# Minibinder design against a Solanaceae non-specific lipid-transfer protein

The target was a non-specific lipid-transfer protein from Solanaceae.

Target sequence: MAKILIALFALSLILGQTNADIQCSDVISKVSSCEGYLLGKVAAPSPNCCFGLQDLAKVADDSQPDRQTICQCFKAAMQTFPVDFQKAKQLPQICHFKSTIPIEPNVDCSK

Starting binder: DDDDEEEEEEEEIEELIKEVMKRMLKRVIKKLEQKGLGDPEVIKEVEKAFKEMEEFLEKFVKENGMTEKEAFKMLLILVFNLDQFLEQL

All structures and effects described here are a structural model's predictions, plausible but unverified by experiment.

## Trial 1: R23E and R27H

The sequence containing R23E and R27H was predicted to bind more loosely than the starting design and was dropped. In helix 1, R23 had lain against target T80, F81 and P82, hydrogen-bonding to the F81 backbone, while R27 had hydrogen-bonded to target Q79 and T80. No reliable pose emerged, so neither replacement could be singled out.

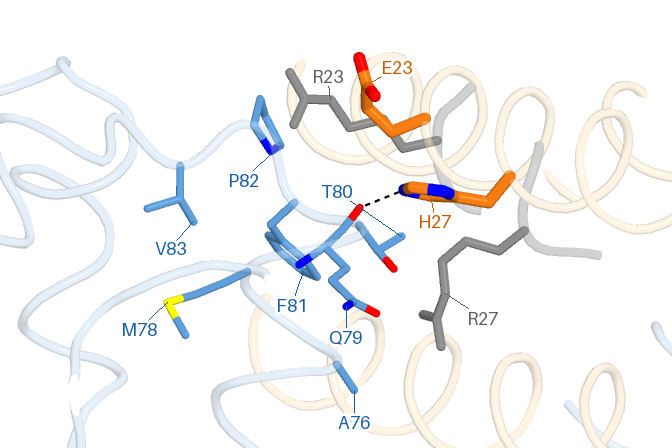
R23E and R27H near target Q79, T80, F81 and P82, with old side chains gray, new ones orange and target residues blue. Each close-up shows one of several predicted models, with close polar atoms joined by dashes; the text goes by what most predictions agree on, which may be fewer bonds.

## Trial 2: R27N, F72W and L82K

Computed assessment of R27N, F72W and L82K placed them below the working design, which stayed. In helix 3, F72 had touched target S32, E35 and F81, and L82 had met target F9. Extra bulk at 72 or charge at 82 may have hurt, but the binder's placement was too uncertain to tell.

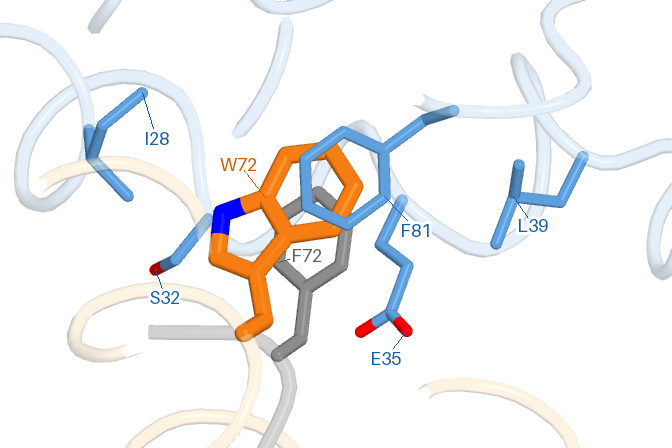
F72W near target S32, E35 and F81.

## Trial 3: E12Q and M53L

E12Q and M53L left predicted affinity about unchanged and were not kept. Q12 only grazed target K41, where E12 had formed a salt bridge, and L53 in helix 2 lost methionine's contact with target F9. Neither contact appeared essential.

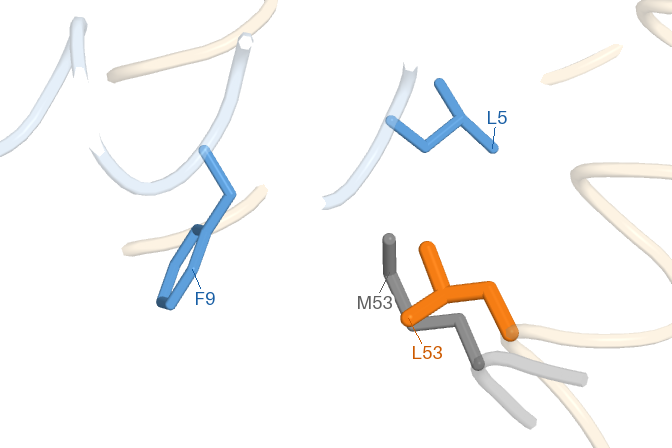
M53L near target L5 and F9.

## Trial 4: F80Y and D83M

The outcome of F80Y and D83M was a predicted gain in binding, and both entered the working design. Y80 kept phenylalanine's contacts with target C24 and C73 and added Q72 and A76. M83 met target A76 as aspartate had, plausibly suiting its methyl group better. Binder L76 also gained target A76 and A77, while R27 lost its hydrogen bond to target T80.

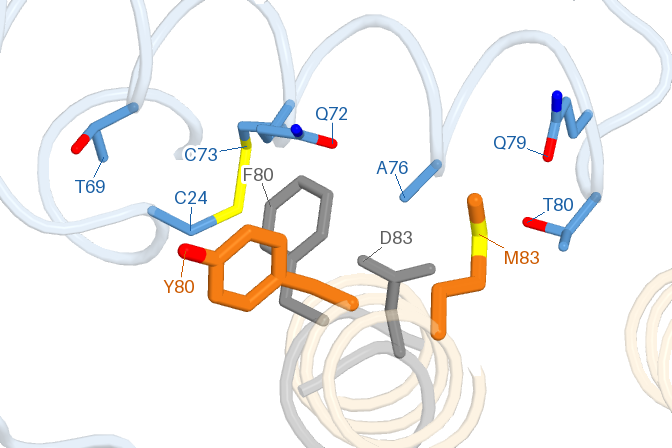
F80Y and D83M near target C24, Q72, C73 and A76.

## Trial 5: L16A and Y80I

The sequence containing L16A and Y80I was predicted to bind far more loosely and was discarded. L16 in helix 1 had rested on target F81, and Y80 had spanned target C24, Q72, C73 and A76. Both side chains shrank, perhaps leaving gaps, though there was no dependable pose to inspect.

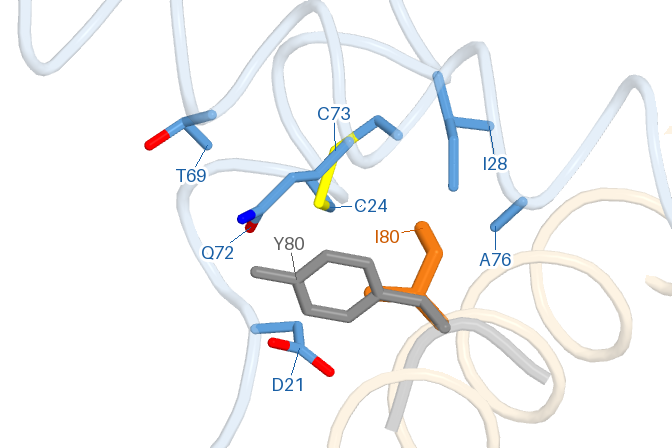
Y80I near target C24, Q72, C73 and A76.

## Trial 6: E12R, L16V and Y80F

The prediction for E12R, L16V and Y80F put them far below the working design, and none was retained. E12R turned the salt-bridge partner of target K41 into a like charge, L16V shortened a side chain touching target F81, and Y80F removed a hydroxyl. The complex could not be modelled with confidence.

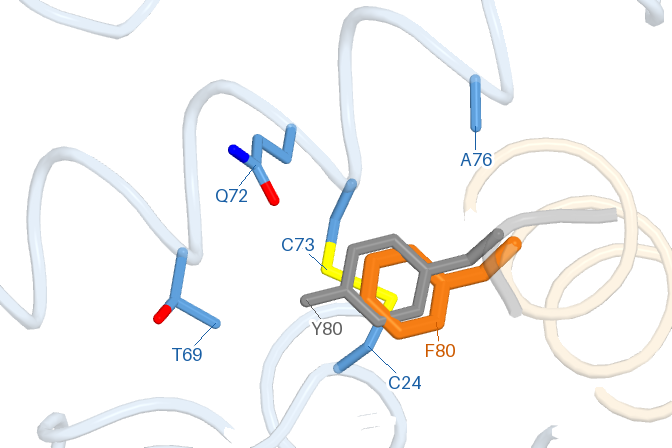
Y80F near target C24, Q72, C73 and A76.

## Trial 7: Y80F

Y80F alone lowered predicted affinity, so tyrosine stayed. Phenylalanine held target C24 and C73 but lost Q72 and A76, and binder L76 also lost target A76. This isolated a benefit of the hydroxyl, probably its added reach. The milder loss suggested that E12R, L16V or both had contributed in trial 6.

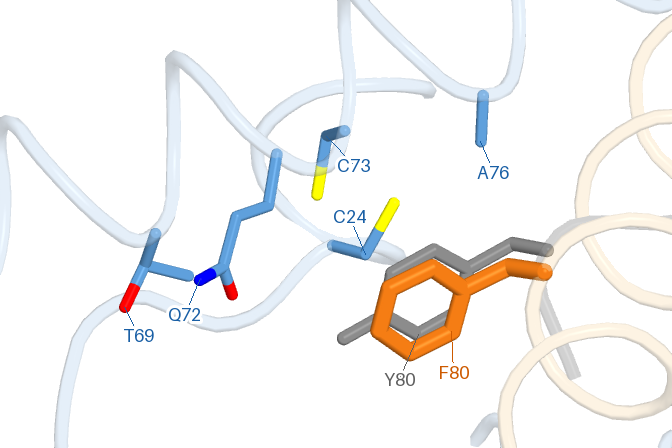
Y80F beside target C24, Q72, C73 and A76.

## Trial 8: V46A, F72W and K73E

The outcome of V46A, F72W and K73E was a predicted loss of binding, and they were set aside. V46 in helix 2 had made no lasting target contact, whereas F72 had touched target E35 and F81, and K73 target I28. As in trial 2, a variant with W72 found no convincing pose, hinting at crowding without establishing it.

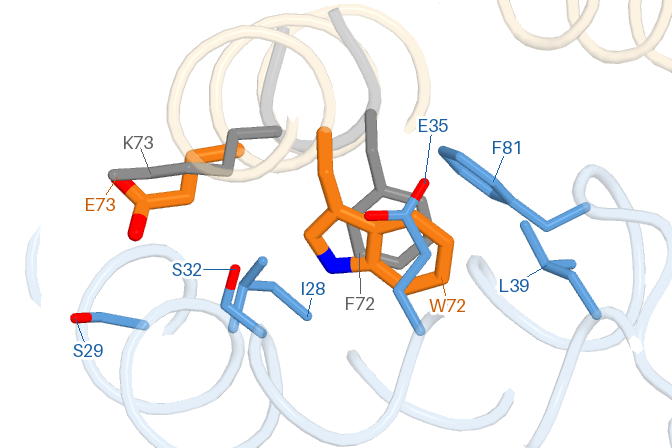
F72W and K73E near target I28, S32, E35 and F81.

## Trial 9: F56Y and K69H

The sequence containing F56Y and K69H was predicted to bind about as tightly as the working design, which remained. Position 56 in helix 2 made no persistent target contact with either ring. In helix 3, H69 exchanged lysine's contact with target S32 for packing and a hydrogen bond with target E35, apparently an even trade.

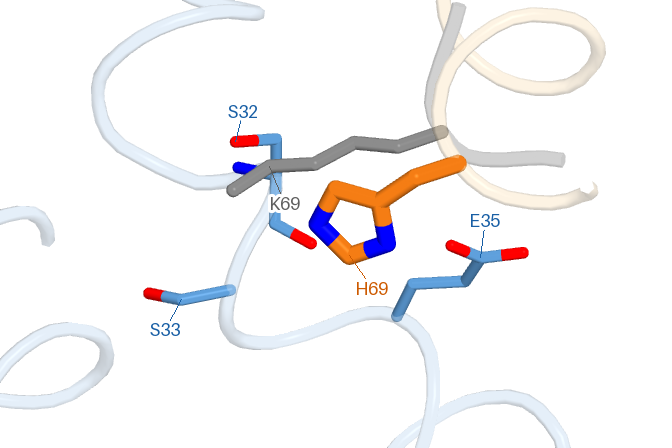
K69H near target S32, S33 and E35.

## Trial 10: R27M and L78D

Modelling placed R27M and L78D far below the working design, and both were dropped. R27 had touched and hydrogen-bonded to target Q79, while L78 in helix 3 had packed against target F9. A carboxylate is a poor substitute for leucine beside a phenyl ring, but the uncertain pose left the cause open.

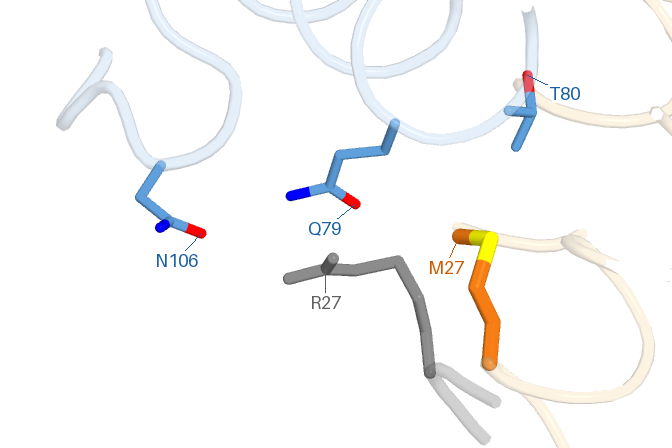
R27M near target Q79, T80 and N106.

## Trial 11: R23I, F72L and K73R

R23I, F72L and K73R sharply lowered predicted affinity and were not adopted. Isoleucine's side chain could not supply R23's hydrogen bond to the target F81 backbone, and leucine offered target F81 less surface than F72 had. K73R altered a residue touching target I28. Weakening both F81 contacts might explain why no credible pose emerged.

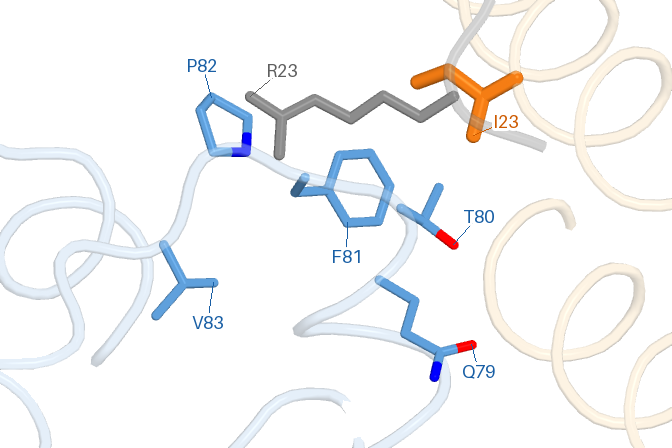
R23I near target T80, F81 and P82.

## Trial 12: E45G and E68Q

The outcome of E45G and E68Q was no real change in predicted binding, so neither was kept. Position 45 in helix 2 only brushed target M1 either way. In helix 3, Q68 removed a like charge near target E35 but traded the salt bridge with target K41 for a hydrogen bond, effects that may have cancelled.

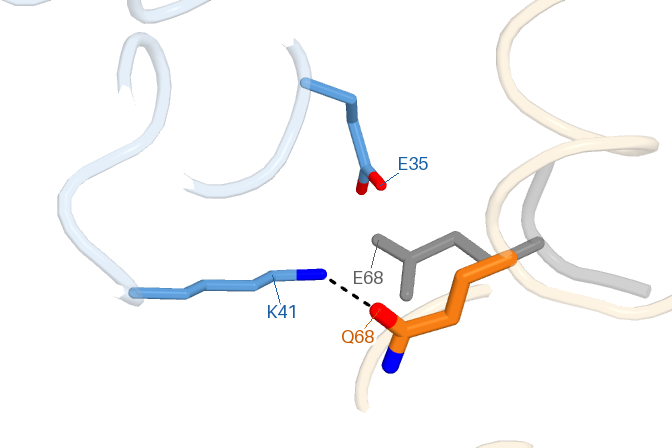
E68Q near target E35 and K41.

## Trial 13: K69E

The sequence containing K69E was predicted to bind more tightly and became the working design. Lysine had merely rested on target S32, whereas glutamate also hydrogen-bonded to it and to the target S33 backbone. A carboxylate's ability to accept bonds from hydroxyl and backbone NH groups probably suited this site. Binder F72 also regained target S32, and L16 regained target L39 and P82.

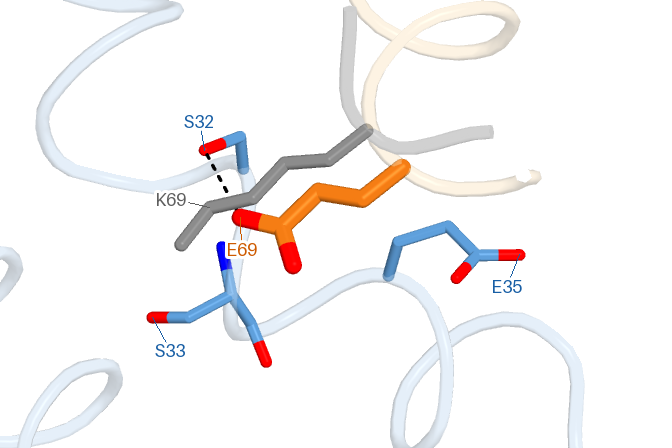
K69E near target S32, S33 and E35.

## Trial 14: L16W and L82E

Computed assessment of L16W and L82E placed them far below the working design, which stayed. W16 kept target F81 but lost L39 and P82, and binder E19, V20 and R23 each lost a contact along target T80 to P82, suggesting that the larger ring disturbed helix 1. E82 also brought a charge against target F9, which L82 had no longer been steadily touching.

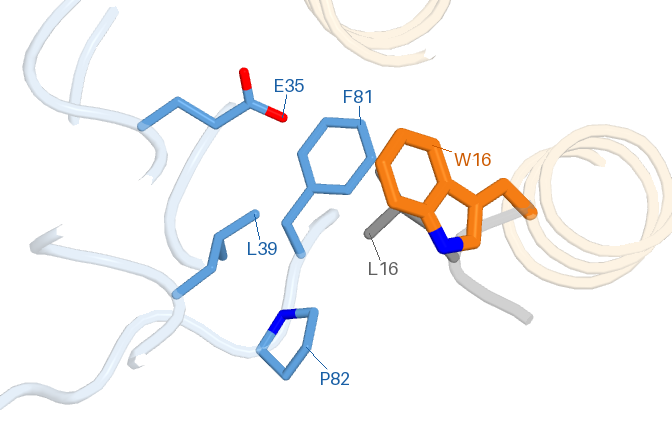
L16W near target L39, F81 and P82.

## Trial 15: E8A and V79A

E8A and V79A raised predicted affinity, and both were carried forward. Position 8 in helix 1 had no stable target contact before or after, A79 in helix 3 touched target T80 as valine had, and binder L16 lost target L39 and P82. The contacts did not explain the gain, though alanine's preference for helices may have helped.

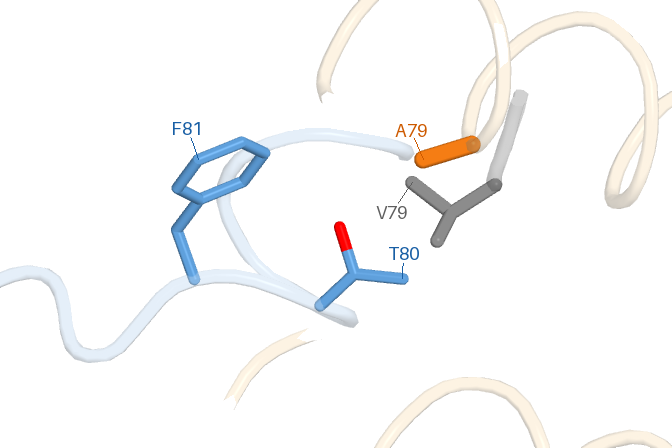
V79A near target T80 and F81.

## Trial 16: L32Q and A79S

The outcome of L32Q and A79S was a large predicted loss of binding, and they were discarded. S79 added a hydrogen bond to target T80, but binder M24 lost its contact there. Q32 in helix 1 gave up leucine's faint contact with target L5. Burying a hydroxyl, or weakening the binder's own packing, may have cost more than the bond returned.

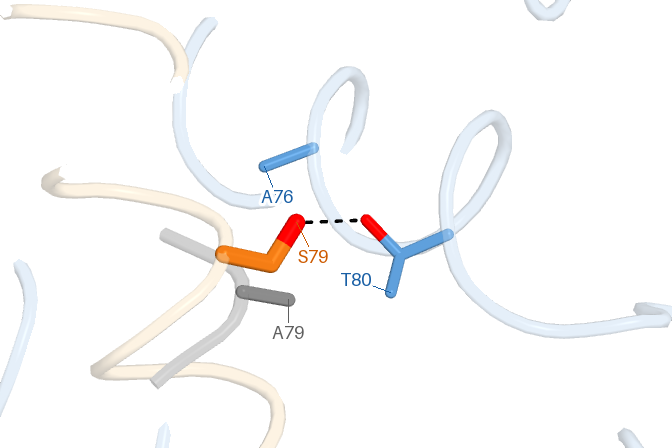
A79S near target A76 and T80.

## Trial 17: E68N, I77Q and N81E

The sequence containing E68N, I77Q and N81E was predicted to bind more tightly, and all three joined the working design. N68 hydrogen-bonded to target K41 without a like charge near target E35. Q77 preserved isoleucine's contact with target I28, E81 lost asparagine's contacts with target F9 and L13, and binder L16 recovered target L39 and P82. Since a similar replacement at 68 had brought no gain in trial 12, charge relief alone was a doubtful explanation.

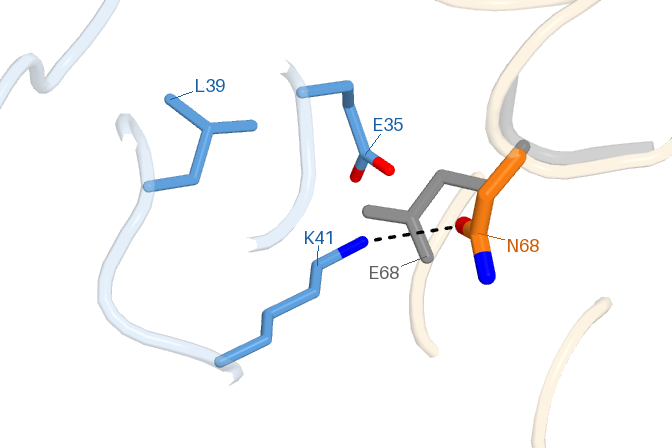
E68N near target E35, L39 and K41.

## Trial 18: L76M and L82V

The prediction for L76M and L82V put them above the working design, and both were kept. M76 retained target I28, A77 and F81, lost A76, and added V31 and C73, as though its flexible chain reached further into this hydrophobic patch. V82 restored a nonpolar contact with target F9. Either could have driven the gain.

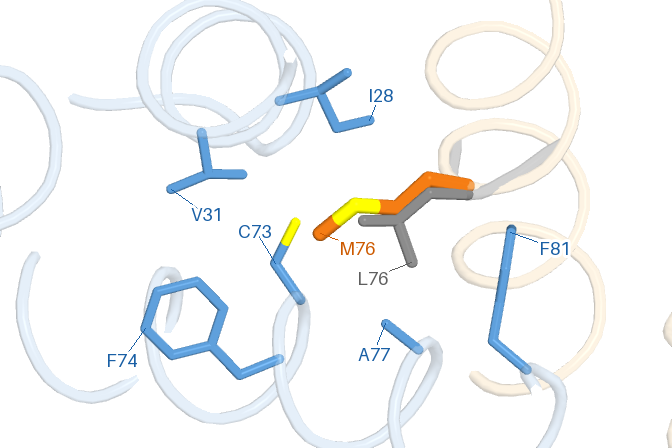
L76M near target I28, V31, C73, A77 and F81, with the old binder laid onto the new pose.

## Trial 19: R27L and K48E

R27L and K48E left predicted affinity about unchanged and were not retained. L27 lay against target Q79 as arginine had, and position 48 in helix 2 made no lasting target contact with either charge. Arginine at 27 thus seemed dispensable here, suggesting that the accompanying replacements mattered in trials 1, 2 and 10.

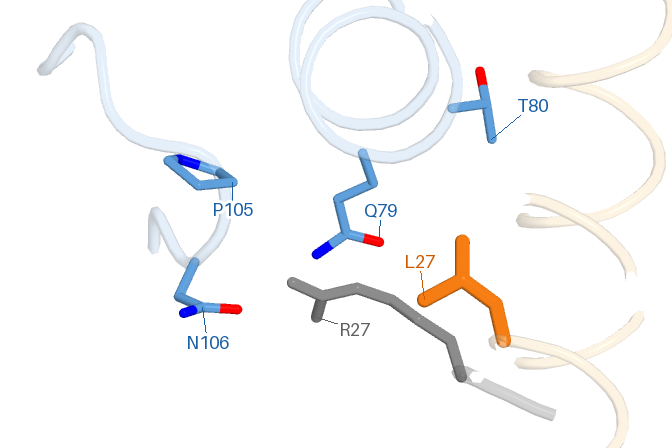
R27L near target Q79 and T80.

## The final design and what the predictions favor

The best design came from trial 18 and carried E8A, E68N, K69E, L76M, I77Q, V79A, F80Y, N81E, L82V and D83M. Its predicted binding was far better than the start's, with a confidently modelled interface in which E81 now hydrogen-bonded to target S12 and touched target L13.

Final binder: DDDDEEEAEEEEIEELIKEVMKRMLKRVIKKLEQKGLGDPEVIKEVEKAFKEMEEFLEKFVKENGMTNEEAFKMLMQLAYEVMQFLEQL

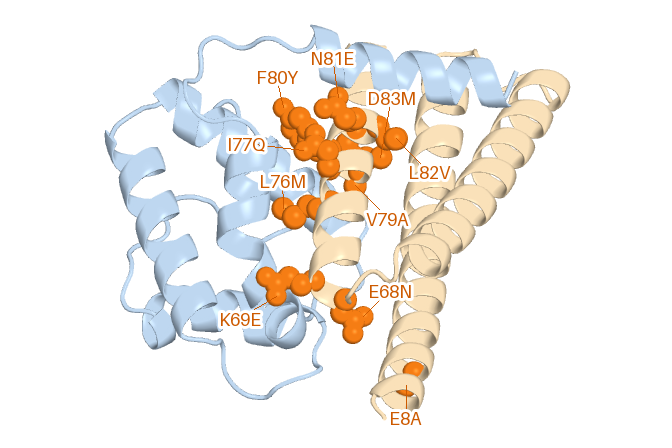
The final complex, with the target pale blue, the binder pale orange and side chains that differ from the start as orange spheres.

The predictions favored a largely nonpolar enclosure of target F81 by binder L16, V20, F72, L75 and M76, with R23 bonding to the F81 backbone. The clearest individual preferences were tyrosine at 80, spanning target C24, Q72, C73 and A76, and glutamate at 69, hydrogen-bonding to target S32 and S33. Combined replacements also supported flexible hydrophobic side chains at 76 and 83, alanine at 79 against target T80, a neutral amide at 68 facing target K41, and valine at 82 against target F9.

The predictions disfavored resizing L16 or F72, replacing R23, placing serine at 79, and putting charge at 78 or 82 beside target F9, although each was tried only alongside other replacements. An added hydrogen bond was no guarantee of better predicted binding, and the favored designs kept their packing around target T80 and F81.